Engineer: Let's have both sequences before we discuss any residue.

Analyst: The target is a WGR domain-containing protein from Pseudomonas, possibly only one domain of it: MSRHFCLTRRSPGVVTRIECAIHPLAGGQGLWTLLCAAGLDAAQPSAVKAQGPFHGLAEAQAVLGEIIDNLRGQGYRNVDEPSIWCLHMQAELRRQNAGRGHPAGDFRWVP
The binder is a 69-residue minibinder, and this is the first parent sequence: SFEAFEAILKKLKDAPGYVHTVYFMFIGAESIEELIEKAEDQLNNKPGLSEVMKEILRKSIEYLKKLLQ

Predicted starting complex, target first:
Amino acid sequence: MSRHFCLTRRSPGVVTRIECAIHPLAGGQGLWTLLCAAGLDAAQPSAVKAQGPFHGLAEAQAVLGEIIDNLRGQGYRNVDEPSIWCLHMQAELRRQNAGRGHPAGDFRWVP
Amino acid sequence: SFEAFEAILKKLKDAPGYVHTVYFMFIGAESIEELIEKAEDQLNNKPGLSEVMKEILRKSIEYLKKLLQ
Repeated sequence: MSRHFCLTRRSPGVVTRIECAIHPLAGGQGLWTLLCAAGLDAAQPSAVKAQGPFHGLAEAQAVLGEIIDNLRGQGYRNVDEPSIWCLHMQAELRRQNAGRGHPAGDFRWVP
Repeated sequence: SFEAFEAILKKLKDAPGYVHTVYFMFIGAESIEELIEKAEDQLNNKPGLSEVMKEILRKSIEYLKKLLQ
């Protein structure tokens, strides 16, 4: 199952875009987050939001699947092009990971 | 509409993440009241929802109803 979706919907005079992705959270605890970005297709996202934590991949996939199913029912269609908001979503992921373990993993020195 | 999208995002700016999940599921909603209606319809009438998804819907509906009060 894909872990990142880009969807657009064409309305008169406007194309709206939603990107949704799931990612493991840092800290090695088996936790996952869901990131969503929404806005106009050719612009910066109007919102980037996170949901979680989820306990395991399957739980996060279930929520992601429901979002995608509902968007498709509203006329959103998958776009096969690369993400245009990946940097905005990575910035939100970094914010979600703040305080979760050390950046170099749990590396420590043993005397 | 895009104006409704921006207005609802503004109303939800301090909402918990699970509320934003529900809004993105029903991004075409034109008001908080419509968002509640769509969320309740899905919770009550869609078969096969995972338990985590049902909990997200219940908590979001509770939050959105309080927001209207």

Engineer: Where does the binder sit, and how far can I trust what you tell me about it?

Analyst: It sits across a strand surface and a neighbouring helix of the target. Binder helix 1 uses F2, F5, E6 and L9 against strand residues from A38 to A47. Helix 2 places H20 and F24 near the target's K49, C36 and A38, while M25 reaches the target helix at I67 and N70. Further along, binder Q42 and K46 meet target E66, and V52, M53 and I56 in helix 4 cover F54, E59, V63 and E66. As for trust, nobody has measured binding here: the structures and the effects I describe all come out of a computer model, so whether any of these designs binds is unknown.

Engineer: Start with E6→D, in helix 1. Is this mutant a weaker or stronger partner for the target?

Analyst: Weaker, by prediction, so the parent sequence stays as it is. E6 forms a hydrogen bond with the target's S46. D6 keeps the negative charge but hardly reaches that serine. The likely reason is length: aspartate is one carbon shorter than glutamate.

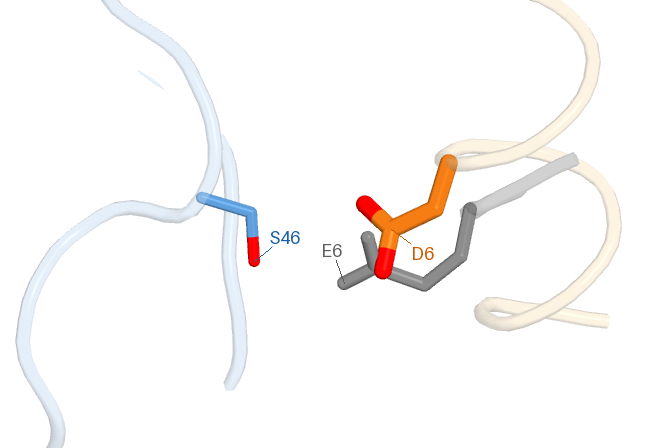
Close-up of E6→D, with the old side chain in gray, the new one in orange and the target's S46 in blue. Dashes in these pictures mark polar contacts in a single prediction; the text goes by what most predictions agree on, which may be fewer bonds.

Engineer: Next is K46→E, in the loop ahead of helix 4. Relative to the parent sequence, is this mutant a tighter or a looser binder of the target?

Analyst: Much looser, the model predicts, and the substitution is dropped. K46 makes a salt bridge with the target's E66. E46 has no lasting contact with the target, and Q42 of the binder also loses its hydrogen bond to target N70. Charge probably matters most here, since a glutamate facing E66 swaps attraction for repulsion.

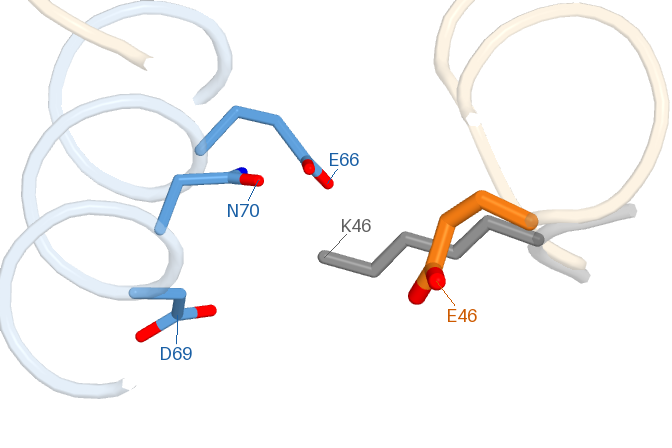
Close-up of K46→E, with the target's E66, D69 and N70.

Engineer: Now F24→I, in helix 2. Is that something I'd regret ordering, binding-wise?

Analyst: Not really; predicted binding is about the same, and the parent sequence keeps F24. The phenylalanine lies against target C36, A38 and K49, whereas I24 rests on target I18 instead. Elsewhere, binder T21 gains a hydrogen bond to target Q51, and I56 touches Q51 too. Isoleucine is still greasy, which may be why this apolar patch tolerates the exchange.

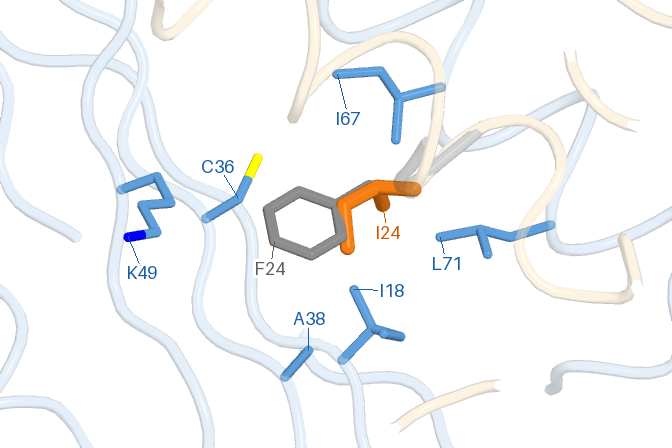
Close-up of F24→I, with the target's I18, C36, A38, K49, I67 and L71.

Engineer: Staying in helix 2, H20→Q. Does it leave binding unchanged?

Analyst: No, binding is expected to go down, so H20 stays. Both side chains lie against the target's K49, so the list of contacts doesn't show what is lost. One plausible reading is that the lysine does better against a flat aromatic ring than against glutamine's flexible amide.

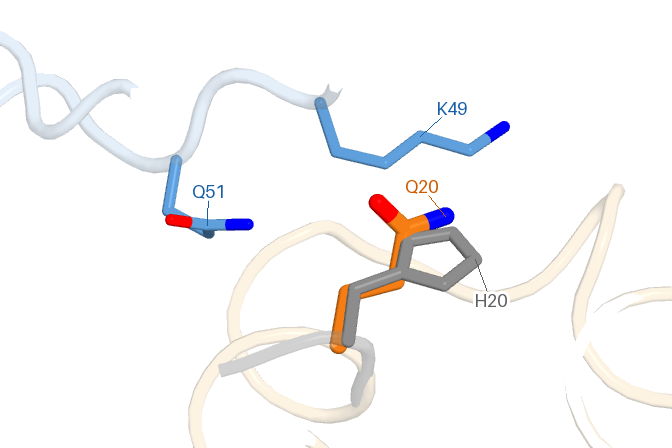
Close-up of H20→Q, with the target's K49 and Q51.

Engineer: Then F2→N, near the start of helix 1. Is this mutant a stronger binder than the parent sequence?

Analyst: No, far weaker in the prediction, and F2 is retained. F2 covers the target's L40, which N2 only grazes. Contacts far from the substitution go as well: the backbone hydrogen bonds from binder I27 and G28 to target Q74, and the contact between binder L49 and target E66. A small polar side chain is probably a poor replacement for a large greasy one over a leucine.

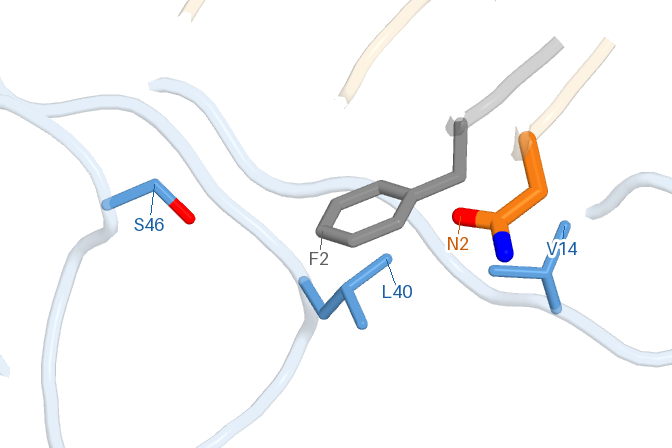
Close-up of F2→N, with the target's V14, L40 and S46.

Engineer: Back to position 6, this time with E6→L. Is the mutant a weaker or stronger partner for the target?

Analyst: Weaker, and by a wide margin, according to the model. The parent sequence is unchanged. As with aspartate, the hydrogen bond to target S46 disappears and the new side chain barely meets the serine. Leucine is about as long as aspartate but has no polar group to offer, which may be why its predicted loss is the larger of the two.

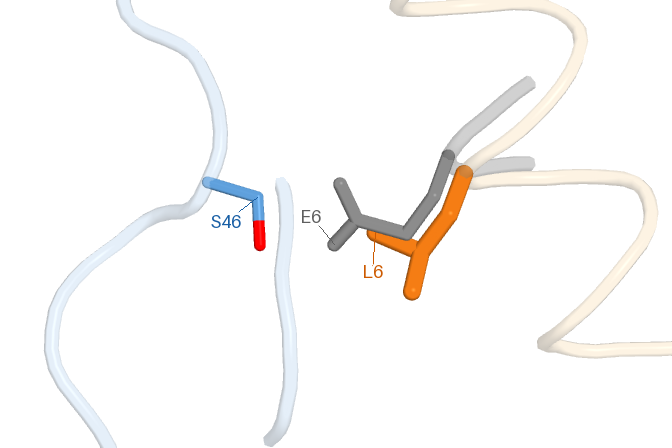
Close-up of E6→L, with the target's S46.

Engineer: And K46→A, which takes the charge away without reversing it. Tighter or looser than the parent sequence?

Analyst: Far looser, on the computed ranking, so K46 remains. The alanine makes no stable contact with the target. The salt bridge to E66 is gone, and so is the hydrogen bond between binder Q42 and target N70, just as with glutamate. Repulsion is therefore not needed to explain the damage; losing the lysine's attraction to E66 may be enough.

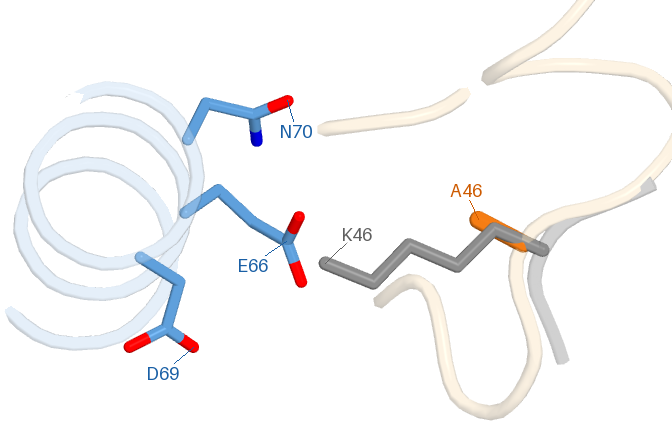
Close-up of K46→A, with the target's E66, D69 and N70.

Engineer: Moving to helix 4, M53→F. Would I regret ordering it?

Analyst: Probably; predicted binding gets far worse, and M53 stays. Methionine and phenylalanine both lie against target V63 and E66, so the direct contacts look preserved. Binder T21 picks up a contact with target Q51, while Q42 loses its hydrogen bond to E66. A rigid ring may fit this spot less easily than a flexible methionine, but the contacts don't prove it.

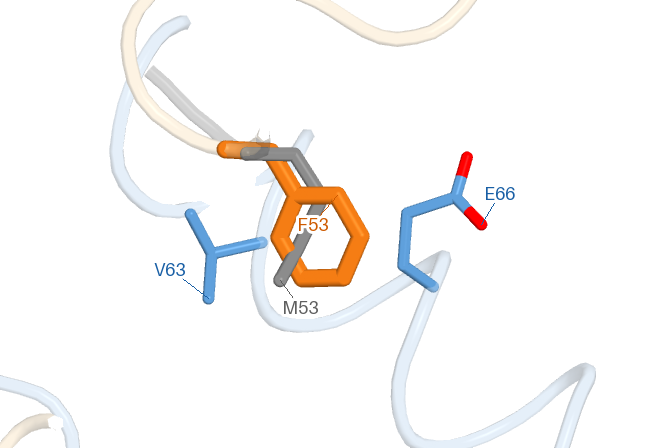
Close-up of M53→F, with the target's V63 and E66.

Engineer: F26→V, in the loop after helix 2. Does it leave binding unchanged?

Analyst: No, binding goes down sharply in the prediction, and the parent sequence keeps F26. That is surprising, because F26 only skims target N70 and Q74, and V26 still skims N70. The larger shifts are elsewhere. Binder F5 loses S46, F24 loses K49 and M25 loses I67, while F2 gains V14, and the backbones of K13 and M25 gain hydrogen bonds to K49 and N70. The smaller side chain may let the binder settle differently, but the contacts don't say why that costs so much.

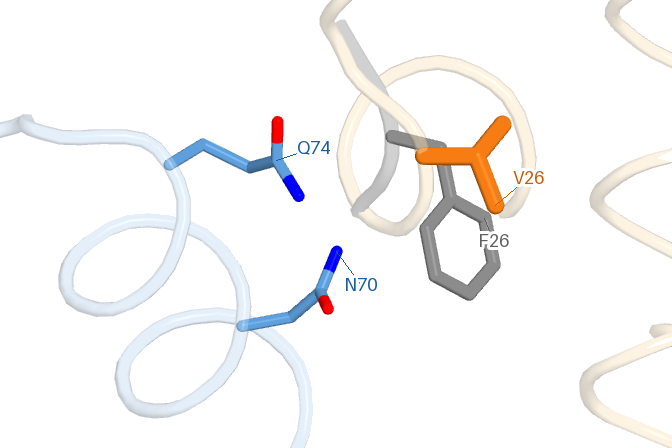
Close-up of F26→V, with the target's N70 and Q74.

Engineer: Position 20 again, now H20→Y. Is this mutant a stronger binder than the parent sequence?

Analyst: Yes, stronger by prediction, and the substitution is carried forward: the parent sequence now has Y20. Tyrosine lies on target K49, as histidine did, while binder F24 gives up its own contact with that lysine. The likely advantage is a larger aromatic surface for the lysine to rest against, which also fits the poorer showing of glutamine.

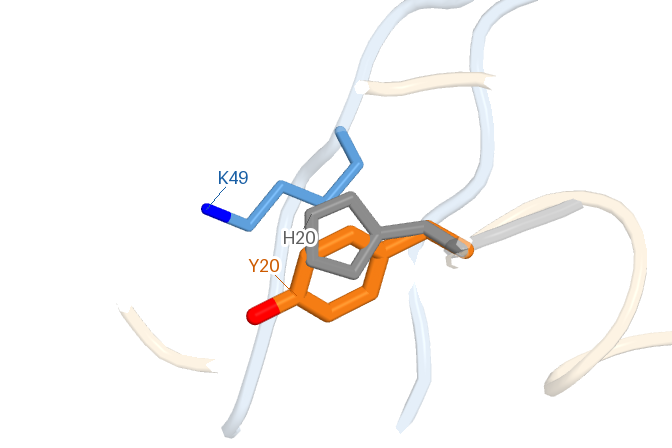
Close-up of H20→Y, with the target's K49.

Engineer: With Y20 in place, try Y20→M. Is the mutant a weaker or stronger partner for the target?

Analyst: Weaker, the model suggests, so Y20 stays. Methionine also lies against target K49, so touching the lysine isn't sufficient by itself. Methionine is greasy and fairly long but has no ring, which again hints that aromatic character is what helps here.

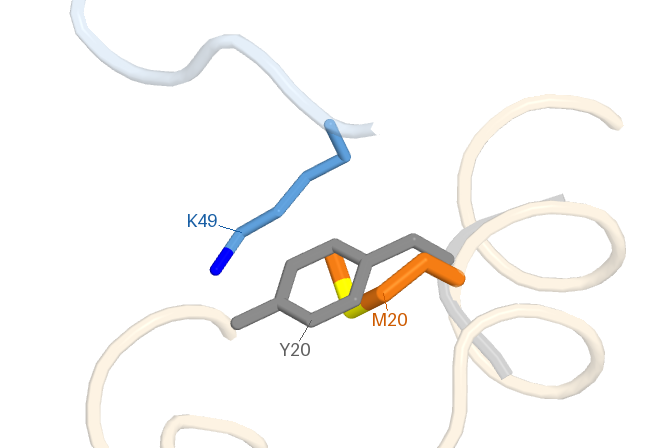
Close-up of Y20→M, with the target's K49.

Engineer: M25→E, in helix 2 beside the target helix. Tighter or looser than the parent sequence?

Analyst: Much looser, as modelled, and M25 is kept. The methionine lies against target E66, I67 and N70, and its backbone hydrogen-bonds to Q74. E25 makes a hydrogen bond to N70 but puts a negative charge close to E66. Helix 1 is disturbed too: binder F5 trades A38 and S46 for T16, E6 loses its hydrogen bond to S46, F2 gains V14 and L9 gains A38. Losing greasy contact while adding a like charge is the probable cause.

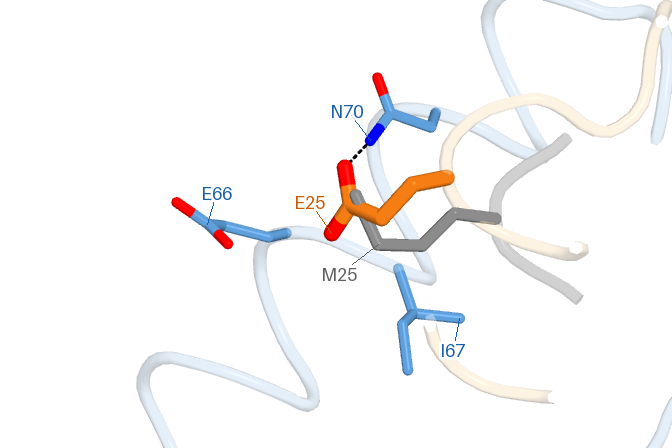
Close-up of M25→E, with the target's E66, I67 and N70.

Engineer: F24→N, at the position where isoleucine was tried earlier. Is it one I'd regret ordering?

Analyst: Probably; binding is predicted to be far worse, and F24 stays. In the current parent sequence F24 covers target C36 and A38. The model can't place N24 with any confidence, so its contacts can't be read. A polar amide is likely to be a poor match for this greasy patch.

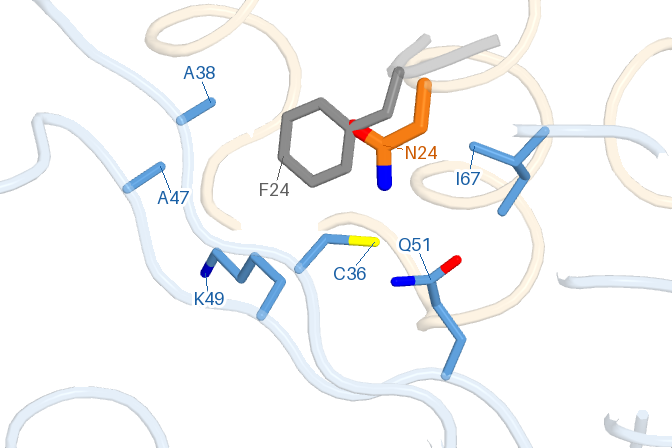
Close-up of F24→N, with the target's C36, A38, A47, K49, Q51 and I67.

Engineer: F2→Y, which keeps the ring and adds a hydroxyl. Does it leave binding unchanged?

Analyst: No, binding goes down in the prediction, though not as drastically as with asparagine, and F2 is retained. Y2 still covers target G39 and L40 and even gains a hydrogen bond to S46. On contacts alone it should do at least as well, so they don't explain the result. Perhaps the added polar group is unwelcome so close to L40.

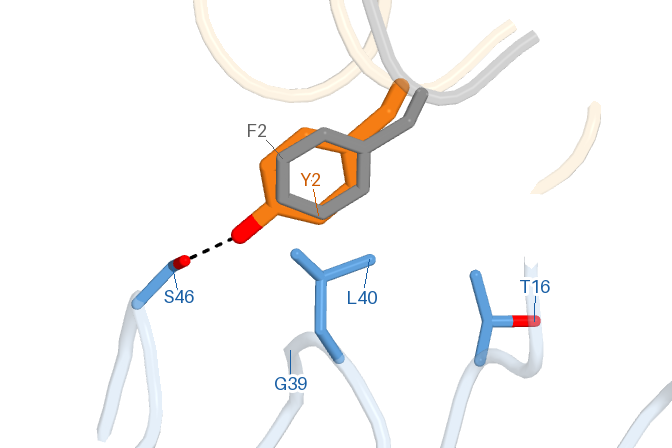
Close-up of F2→Y, with the target's T16, G39, L40 and S46.

Engineer: M53→F once more, now alongside Y20. Is this mutant a stronger binder than the parent sequence?

Analyst: No, far weaker by prediction, as it was with H20, so M53 stays. This time F53 touches target E66 but loses V63. Binder Q42 and L49 also lose their contacts with E66. The ring's bulk and stiffness remain the likeliest problem, and the result doesn't depend on which of the two residues sits at position 20.

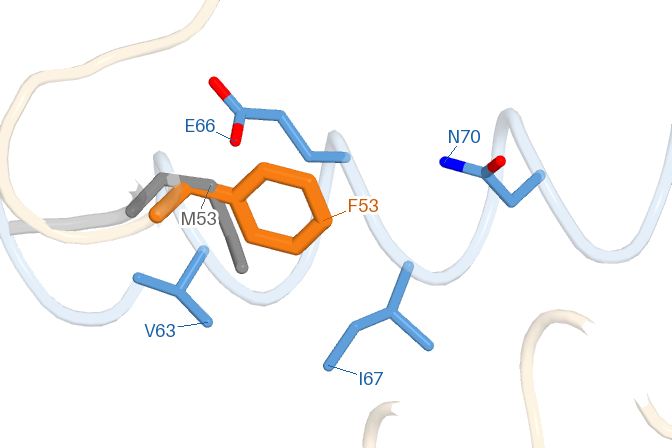
Close-up of M53→F in the parent with Y20, with the target's V63, E66, I67 and N70.

Engineer: V52→P, one position earlier in helix 4. Weaker or stronger partner for the target?

Analyst: Weaker, and severely so in the model; V52 remains. Valine lies against target F54 and E59, and P52 keeps only E59. Binder F26 also loses N70, and the backbone of I27 loses its hydrogen bond to Q74. Proline tends to disrupt helices, so the helix itself may suffer along with the contact.

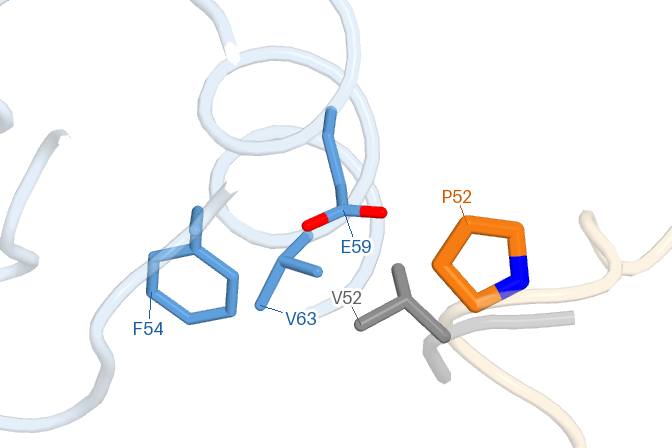
Close-up of V52→P, with the target's F54, E59 and V63.

Engineer: Another greasy option at position 24: F24→L. Tighter or looser than the parent sequence?

Analyst: Looser, the prediction says, so F24 stays. L24 keeps target C36, loses A38 and picks up I18 and I67. Around it, binder F5 loses S46 and L9 loses both S46 and A47, while Y20 gains A47, F2 gains V14 and the K13 backbone hydrogen-bonds to K49. Leucine is greasy but smaller than phenylalanine, so it may fill the patch less well. Isoleucine held level, but beside H20, so the two results aren't strictly comparable.

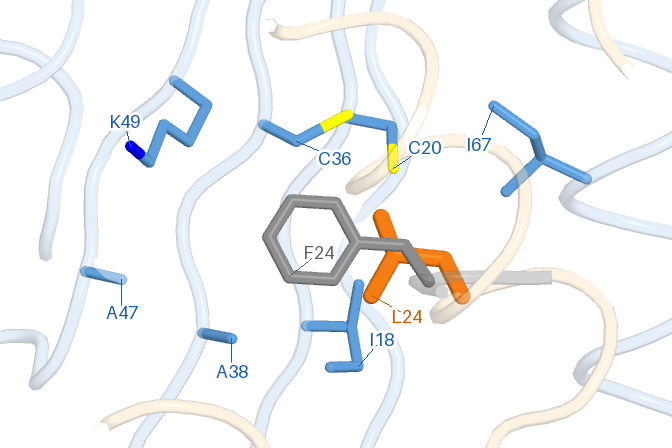
Close-up of F24→L, with the target's I18, C20, C36, A38, A47, K49 and I67.

Engineer: Q42→E, in helix 3, facing the target helix. Would I regret ordering it?

Analyst: No, it improves predicted binding, and the parent sequence now carries E42 as well as Y20. The contacts don't readily explain it. Q42 hydrogen-bonds to target E66 and N70; E42 keeps N70 but sits near E66 with the same charge, which ought to count against it. Binder F24 gains K49 and V52 gains V63, yet L9 loses S46, F26 loses N70 and the I27 backbone loses Q74. The retained hydrogen bond to N70 may help it tolerate the nearby charge, but the source of the gain is unclear.

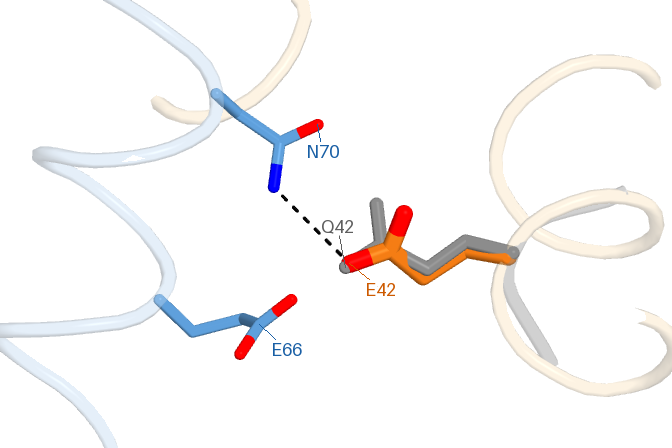
Close-up of Q42→E, with the target's E66 and N70.

Engineer: And V52→N, with E42 in place. Does it leave binding unchanged?

Analyst: No, binding goes far down in the prediction, and V52 stays. The valine now covers target F54, E59 and V63, but N52 touches only E59. Binder F2, F5 and L9 lose G39, S46 and A47 respectively, while F2 gains V14 and the backbones of K13 and A15 hydrogen-bond to K49. Asparagine is polar where the target offers F54 and V63, which probably explains much of the loss.

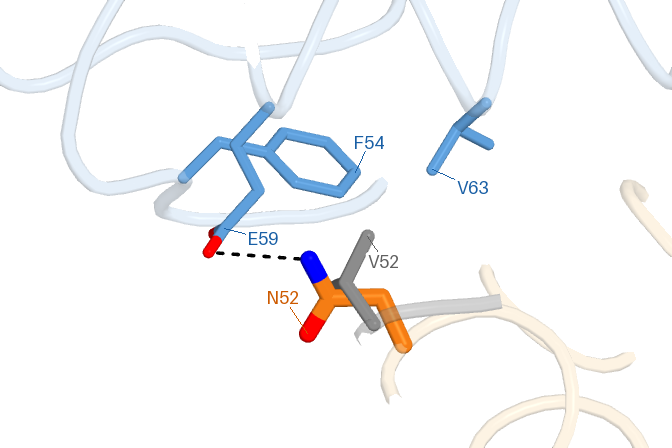
Close-up of V52→N, with the target's F54, E59 and V63.

Engineer: Which design stands as the overall best?

Analyst: The parent sequence with two substitutions, H20→Y and Q42→E. It is predicted to be far better than the starting design, and the model is confident of its interface: SFEAFEAILKKLKDAPGYVYTVYFMFIGAESIEELIEKAEDELNNKPGLSEVMKEILRKSIEYLKKLLQ

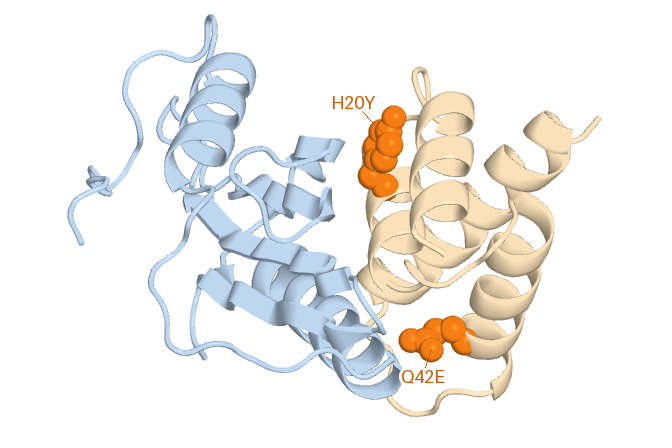
The whole final complex, with the target in pale blue, the binder in pale orange and the side chains that differ from the start as orange spheres.

Engineer: So what does this target want from a binder?

Analyst: The predictions favor greasy side chains wherever the target is greasy. Position 2 wants phenylalanine over G39 and L40; asparagine is much worse there, and even tyrosine loses ground. Position 24 wants an apolar side chain against C36 and A38. Phenylalanine is the safe choice, isoleucine matched it in the earlier parent, leucine fell short in the later one, and asparagine failed badly. Position 52 wants valine facing F54 and V63, not asparagine or a proline inside the helix. Position 53 wants methionine, since phenylalanine did much worse both times.

Engineer: And the polar and charged positions?

Analyst: Position 46 wants lysine to pair with the target's E66; both removing and reversing its charge are heavily penalized. Position 20 wants an aromatic ring on K49, with tyrosine ahead of histidine, and glutamine and methionine behind the rings they replaced. Position 6 favors glutamate over aspartate or leucine, although the final model no longer shows its hydrogen bond to S46, so that contact may not be the whole story.

Engineer: Is there a simple rule about negative charge near E66?

Analyst: Not a reliable one. Glutamate is strongly disfavored at positions 25 and 46, where it replaces a greasy contact or a salt bridge, yet it is favored at 42, where the hydrogen bond to N70 survives. Avoid giving up M25 or K46 for a negative charge, but judge each position separately. Keep F26 as well: its direct contacts are slight, but valine there is predicted to cost a great deal, for reasons the model leaves open.